# Editing a minibinder against a pilus usher protein

The surface this binder covers is an exposed β-strand, together with a neighboring hydrophobic patch and loop. It belongs to a fimbria/pilus outer membrane usher protein from Burkholderiales, and the sequence here may represent only one domain.

Target sequence: SVSGAFVAWRGGVVLTPTVGDTFGIVDARGAGGARIANASGLRLDSRGYGLVSNLTPFAQNTVEVDPHGLPLNVQFKSTIQNVVPTAGAIVPVQFEVEAGGRAVVIRARQADGETVPFGAEVLDGAGNLVGTVAQGSRIVANNLADDAGRLTVKWGAQAAQQCVLDYAIPEDGGHPGRPFLLLQGTCVQGQ

Starting minibinder, 65 residues: DELYYVLEFEGLTRSEVREVERMAERIARLAKEDTPENRRRIREILRELRRRFGVTSRIIKAQNQ

Modelled complex:
Amino acid sequence: SVSGAFVAWRGGVVLTPTVGDTFGIVDARGAGGARIANASGLRLDSRGYGLVSNLTPFAQNTVEVDPHGLPLNVQFKSTIQNVVPTAGAIVPVQFEVEAGGRAVVIRARQADGETVPFGAEVLDGAGNLVGTVAQGSRIVANNLADDAGRLTVKWGAQAAQQCVLDYAIPEDGGHPGRPFLLLQGTCVQGQ
Amino acid sequence: DELYYVLEFEGLTRSEVREVERMAERIARLAKEDTPENRRRIREILRELRRRFGVTSRIIKAQNQ
């Protein structure tokens, strides 16, 4: 036989073996399966909901989500939230997670056949950091807003220390339900 | 004023817990729109949970931070 509790609200349902007197309801949608660092063995469910029991009333409680092991396209604005509950309170603990942006891996070479430097930053057309260069001259980019665009690969401040590459994601590739799409391309230095 | 429904159960089979979960999910869906009709439907579900499974319930307003 099984004992415990469900907590239901407009955001969903969570299961807990105990409710405790003062607890937090974690909402980290997009980060399902992540661990809550303050509660050994506690993981968010597949939708990103969880419960942190036994918060200390009238004190600052830090709730931290561990992003290790999550898919490449999952990004947290902050992995830490602080709450100060009263005794017997239910406190929502909301984490902003960006998941489901487009993700690609681009096997890229410079025009002269040289590899793109490991660790180089990858910027989108708006200048946002969207990825890095991994081993094997692979551009790893996530959270791309558009199906096609231009990436700037940058490994220094000078114009000779960057190159640009155009990408296009086929209509059925790179979607949020798929982890990534492998593409190829040439990264061209522009002066 | 967000409401939370705490549904406590004791000594249920795994099959019964799955059914309680399904009923809790119905409560959550109704809670998305706070209307007198949906509150009435939620109360009906809470009565069924108690009658069928002995589930006790508490309704709590969330503390905003």

The binder's first strand pairs with the target's strand through backbone hydrogen bonds to V2, G4, F6 and A8. Its first helix lies over target F6, V13 and R10, while its second strand and C-terminal tail reach the target stretch from V83 to P92.

All structures and effects on binding described here are computed estimates, and none has been tested experimentally. Each step edits the binder and is compared with the working design, the best one up to that point.

## Step 1: E2D, V6L, F9N and G11M

Binder E2 rests against target R10, V6 against V7 and V19, and G11 hydrogen-bonds to V2 and S3. The ring of F9 lies across target V2 through F6 and reaches L15. The combination is predicted to destabilize the complex and is dropped.

D2 gains a salt bridge to R10, and M11 keeps its backbone bonds while reaching S1. But L6 only grazes the target, and N9 retains just the backbone bond to G4. Losing the ring's broad nonpolar contact is the likeliest cost, though it is not tested separately.

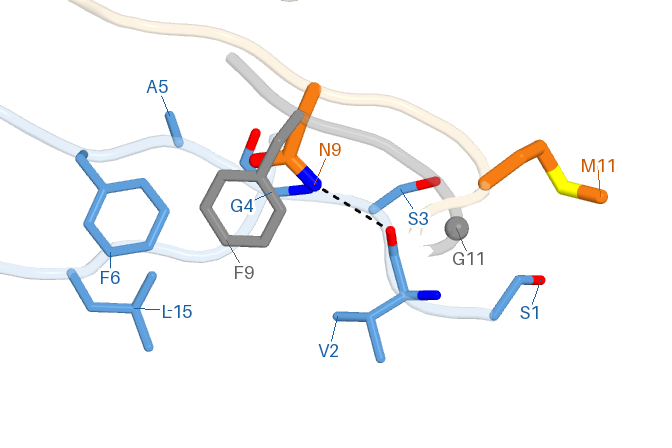
F9N and G11M beside target S1 through F6 and L15, with old side chains in gray, new ones in orange and target residues in blue. In every panel, a dashed line is a polar contact in that particular model; a bond that most other predictions lack is treated as absent in the text.

## Step 2: E10Q

Binder E10, in the first strand, brushes target V2 and S3. The predicted effect is neutral, so E10 stays. Glutamine sits closer against S3, but neither that contact nor the charge seems to matter much.

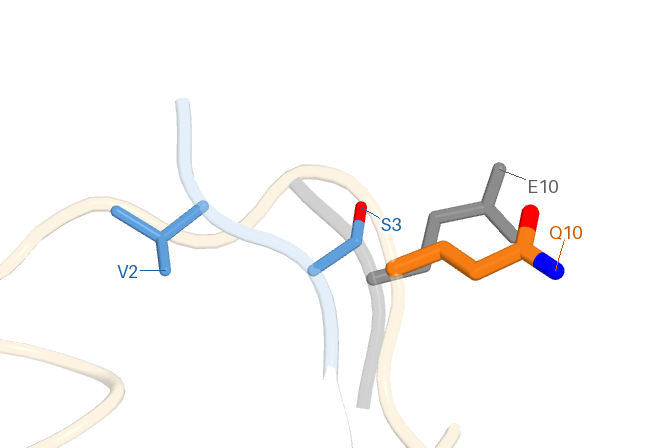
E10Q with target V2 and S3.

## Step 3: R14L and A31V

In the first helix, R14 skims target V2 and A31 touches R10. Predicted stability hardly moves, and neither edit is kept. L14 settles against V2 and V31 adds W9, while binder Y5 and I27 lose side-chain contact with target A8. The gains and losses may offset each other.

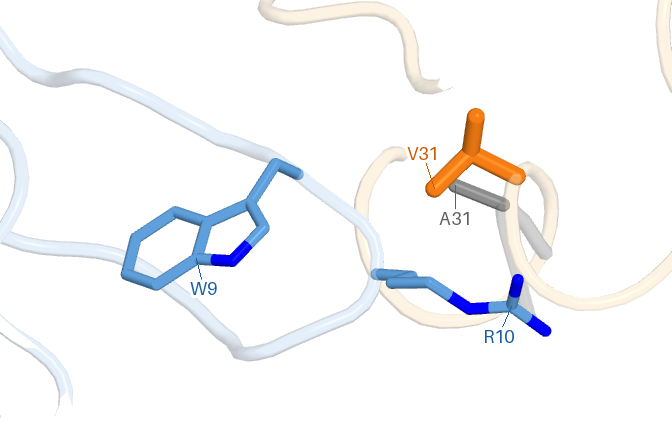
A31V with target W9 and R10.

## Step 4: R58Q and Q63K

Binder R58, in the second strand, only grazes target V19. In the tail, Q63 hydrogen-bonds to V84, T86 and I90 and nestles among P85, A89 and V91. The predicted effect is negative, and the pair is discarded.

Neither new residue holds a steady contact, and binder A62 and Q65 slip off target P92 and V83. Q63K is the probable cause: a glutamine amide both donates and accepts hydrogen bonds, a pattern lysine cannot reproduce.

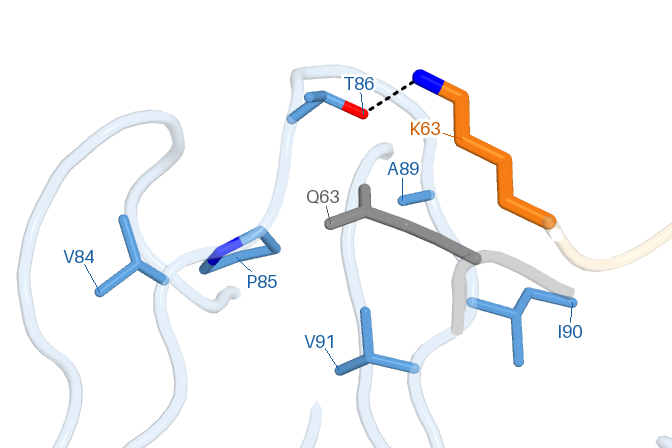
Q63K with target V84 to T86 and A89 to V91.

## Step 5: Q65N

The binder's terminal Q65 lies against target V83 and V91. Shortening it leaves predicted stability about the same, and Q65 remains. Asparagine reaches only V83, which suggests the V91 contact is worth little.

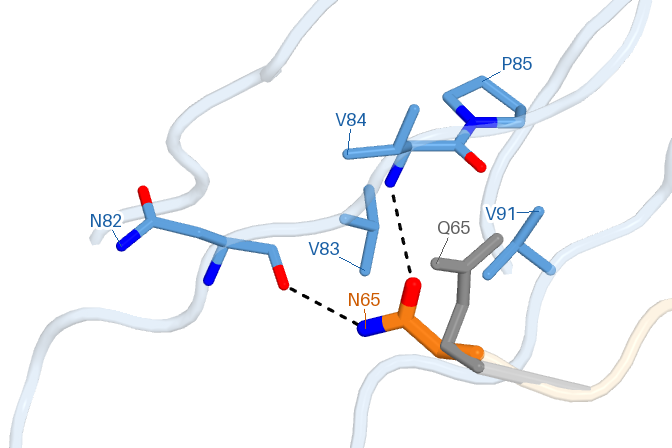
Q65N with target N82 to P85 and V91.

## Step 6: A24F and E25W

On the helix, A24 touches target F6 and V13, and E25 touches V13. These edits are predicted to stabilize the complex, and both enter the working design.

F24 extends to V7 and A8, while W25 covers G12, V13 and R47. Binder V6, L7 and I27 each give up some contact. The rings plausibly bury more nonpolar surface, and tryptophan suits an arginine neighbor, but this step cannot divide the credit.

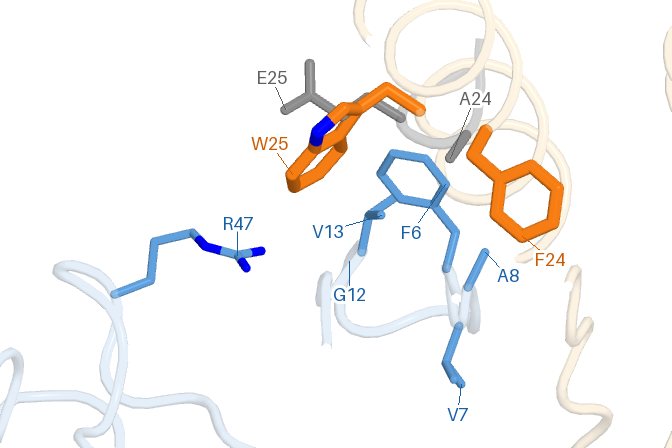
A24F and E25W with target F6, V7, A8, G12, V13 and R47.

## Step 7: A28W

About a helical turn along, A28 sits against target G12. Tryptophan here is predicted to destabilize the complex, so alanine stays.

W28 reaches A8 and V13 and hydrogen-bonds to the W9 backbone. Elsewhere the contacts shift, with binder E2 leaving target R10, Y5 leaving A8 and F9 leaving L15. The ring probably needs more room than this spot offers and disturbs how the binder sits.

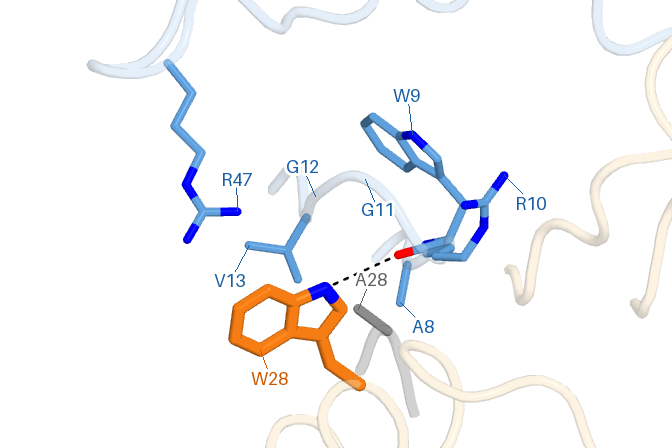
A28W with target A8 through V13 and R47.

## Step 8: Y4W, L7Y, E10Q and Q63F

Binder Y4 lies among target W9, I25 and I90, L7 pairs with the F6 backbone, E10 brushes V2 and S3, and Q63 bonds to the loop around T86. The predicted effect is strongly negative, and nothing is carried forward.

W4 trades I90 for V7, while Y7 and Q10 change little. F63 loses the hydrogen bonds and ends up against P92 and Q94. As with lysine, losing the glutamine anchor is a likely cause, though the new rings in the strand may contribute.

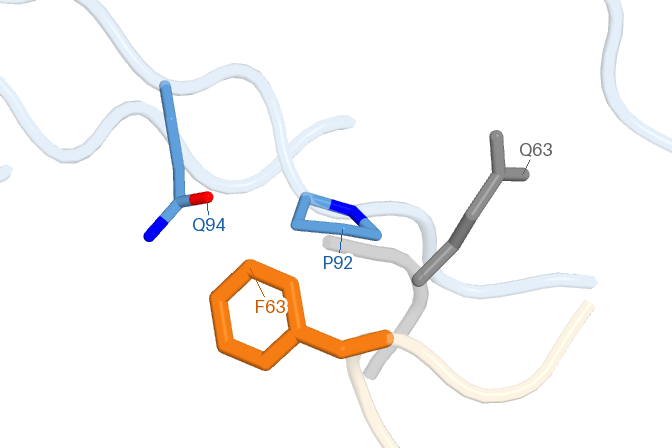
Q63F with target P92 and Q94, the old binder superposed on the new pose.

## Step 9: I60T

Binder I60, in the second strand, leans on target I90. No real change in stability is predicted, and I60 stays. Threonine keeps the contact, so a smaller β-branched side chain appears sufficient.

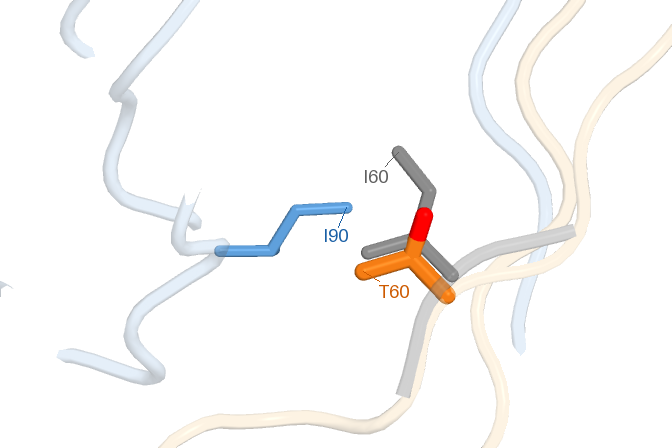
I60T with target I90.

## Step 10: K61P

Its neighbor K61 has no lasting contact with the target. For this edit the predicted effect is positive, and P61 joins the working design.

Proline itself only grazes I90, but binder Q65 now touches target V84 and hydrogen-bonds to its backbone. The benefit is probably indirect, with proline restricting the backbone and helping to position the tail.

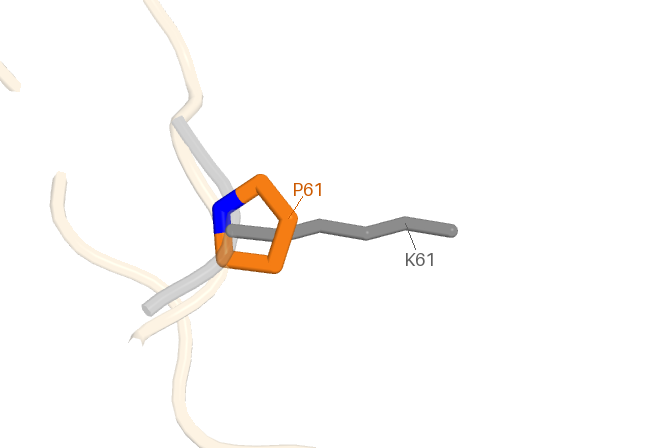
K61P, with no target residue near enough to be drawn.

## Step 11: E2R, L3R, Y4L and L7E

Binder E2 touches target W9 and R10, L3 skims A8 and W9, Y4 contacts V7, W9, I25 and I90, and L7 pairs with F6. Together the edits are predicted to destabilize the complex severely, and they are rejected.

R2 brings a positive charge next to target R10, and L4 no longer reaches V7. R3 still only skims the surface, and E7 keeps its backbone bond but places a charge near F6. Repulsion and poorer nonpolar contact could both be responsible.

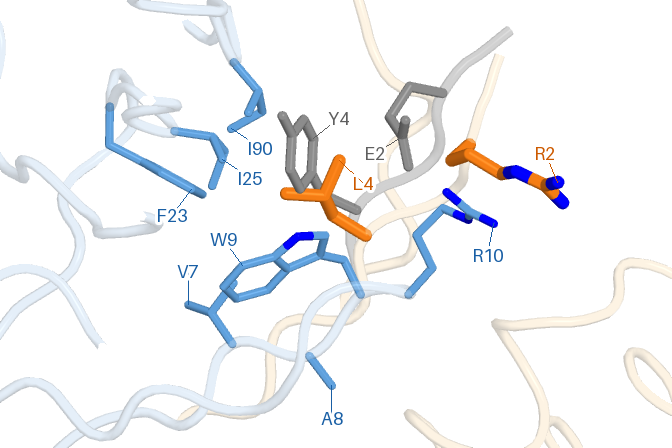
Y4L and E2R with target V7 to R10, F23, I25 and I90.

## Step 12: E10T and A31Q

Binder E10 lies lightly against target V2 and S3, and A31 against R10. The predicted effect is negligible, so the working design stands. T10 contacts S3 and Q31 adds W9, while binder Y5 loses side-chain contact with A8. Both positions again appear tolerant.

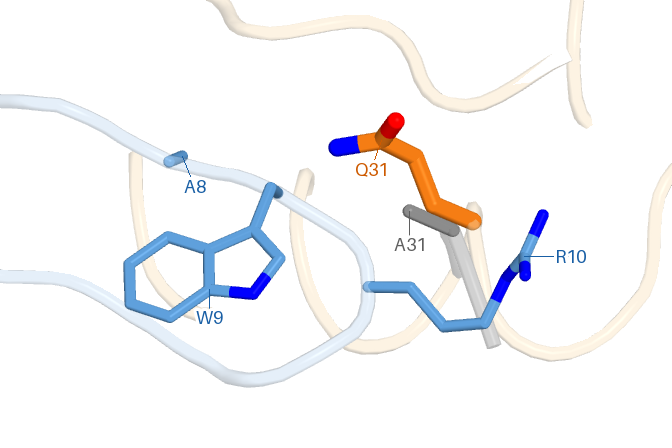
A31Q with target A8, W9 and R10.

## Step 13: Y5I and E8R

In the first strand, Y5 both touches and backbone-pairs with target A8, and E8 rests on V19. A large destabilization is predicted, and both edits are dropped.

I5 keeps only the backbone bond, while R8 stays on V19 and gains a salt bridge to target D21. Binder Y4, V17 and W25 lose contact with V7, F6 and G12, respectively. The contacts do not clearly explain so large a penalty, since the A8 contact has been lost before at no apparent cost.

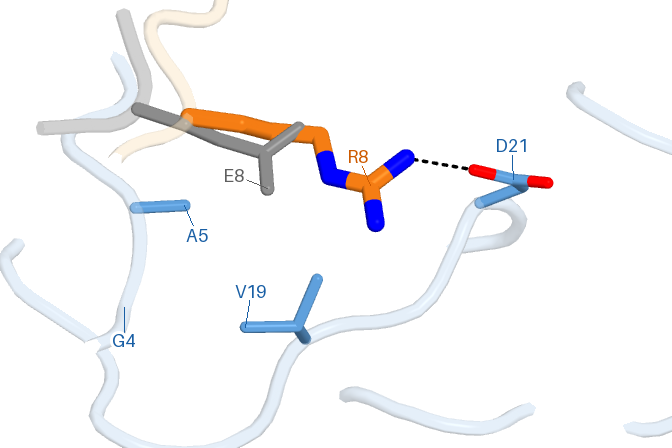
E8R with target G4, A5, V19 and D21.

## Step 14: E2N, L7I, V17Y and I27N

Binder E2 touches target W9 and R10, L7 pairs with F6, V17 leans on F6, and I27 grazes A8. The predicted effect is sharply negative, leaving the working design as it was.

I7 adds side-chain contact with F6 and Y17 reaches V2, but N2 scarcely meets R10 and N27 leaves the target. Binder F9 also loses L15, and W25 loses G12. Asparagine is a poor helix former and tyrosine may crowd the interface, but no single edit can be blamed.

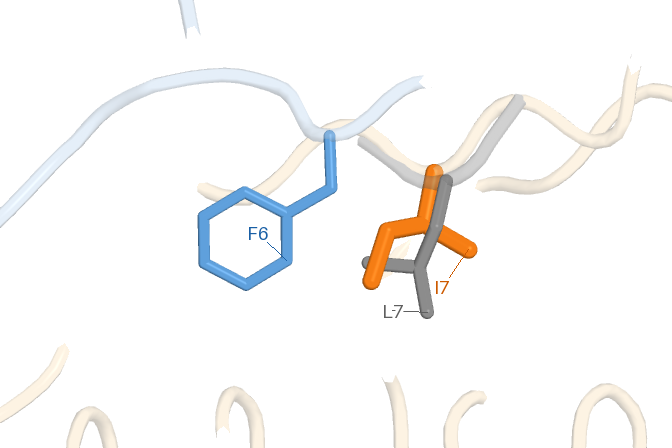
L7I with target F6.

## Step 15: E2M, F24A, I60T and N64Y

Binder E2 touches target W9 and R10, F24 spans F6 to A8 and V13, I60 leans on I90, and N64 brushes P92. This set is predicted to stabilize the complex and becomes the working design.

M2 keeps W9 and R10 and adds P92, which Y64 also contacts. T60 stays on I90. With the smaller A24, binder L7 and I27 regain target F6 and A8, and V17 reaches V2, although Q63 lets go of V84 and V91. Nonpolar cover of P92 and a closer helix fit are plausible reasons, since I60T alone was neutral. F24 appears dispensable, which hints that W25 mattered more in step 6.

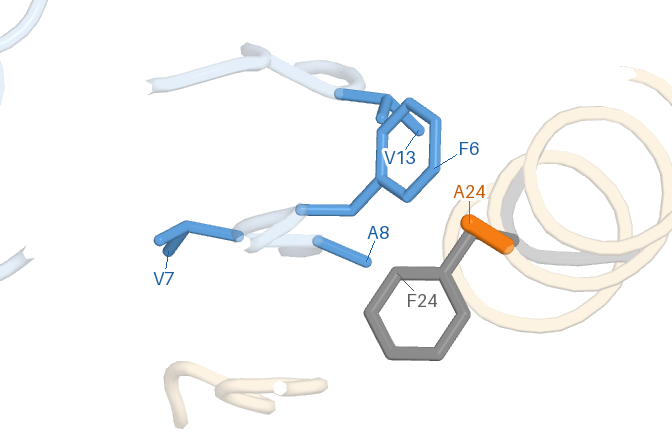
F24A with target F6, V7, A8 and V13.

## Step 16: V6I, L12F, A24L and A28E

Binder V6 touches target V7, L12 pairs with the V2 backbone, A24 meets F6 and V13, and A28 meets G12. The edits are predicted to destabilize the complex and are not kept.

I6 adds I90, L24 adds A8 and E28 adds R10, while F12 simply keeps its backbone bond. However, binder L7, V17 and I27 lose the contacts they had just gained. Extra bulk under the helix may be the problem, consistent with A28W, though the edits are not separated.

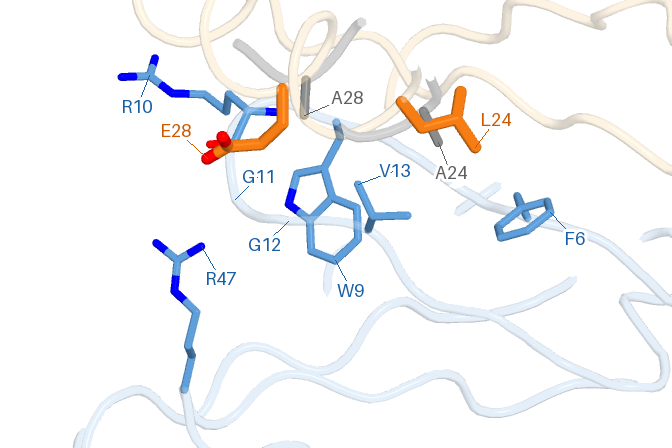
A28E and A24L with target F6, W9 through V13 and R47.

## The final design

The best design comes from step 15 and carries E2M, E25W, I60T, K61P and N64Y. It is predicted to form a far more stable complex than the starting binder, and its interface is modeled with confidence.

Final sequence: DMLYYVLEFEGLTRSEVREVERMAWRIARLAKEDTPENRRRIREILRELRRRFGVTSRITPAQYQ

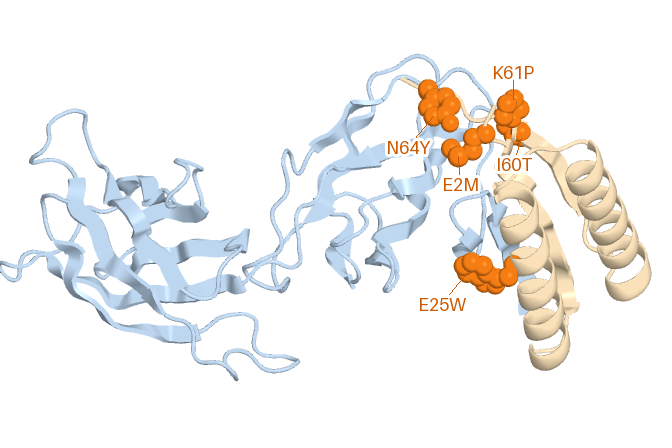
The final complex, with the target in pale blue, the binder in pale orange and side chains that differ from the start as orange spheres.

## What this target wants from a binder

The predictions favor a binder strand paired with target V2 through A8 and supported by aromatic side chains: F9 across V2 to F6 and L15, and Y4 among V7, W9, I25 and I90. Every set that replaced Y4, Y5 or F9 fared worse, though always with other edits present.

On the helix, they favor tryptophan at 25 over target G12, V13 and R47, and a small residue at 28. Alanine suffices at 24. Toward the tail, they favor proline at 61 and glutamine at 63 for hydrogen bonding to the T86 loop. Methionine at 2 and tyrosine at 64 cover target P92, though their individual worth is unresolved. Binder positions 10, 31, 60 and 65 tolerate modest changes.

The likely things to avoid are bulk at 28, replacing the amide at 63 or the ring at 9, and a positive charge beside target R10. An added contact or salt bridge is no guarantee of a predicted gain, particularly when the existing fit is disturbed.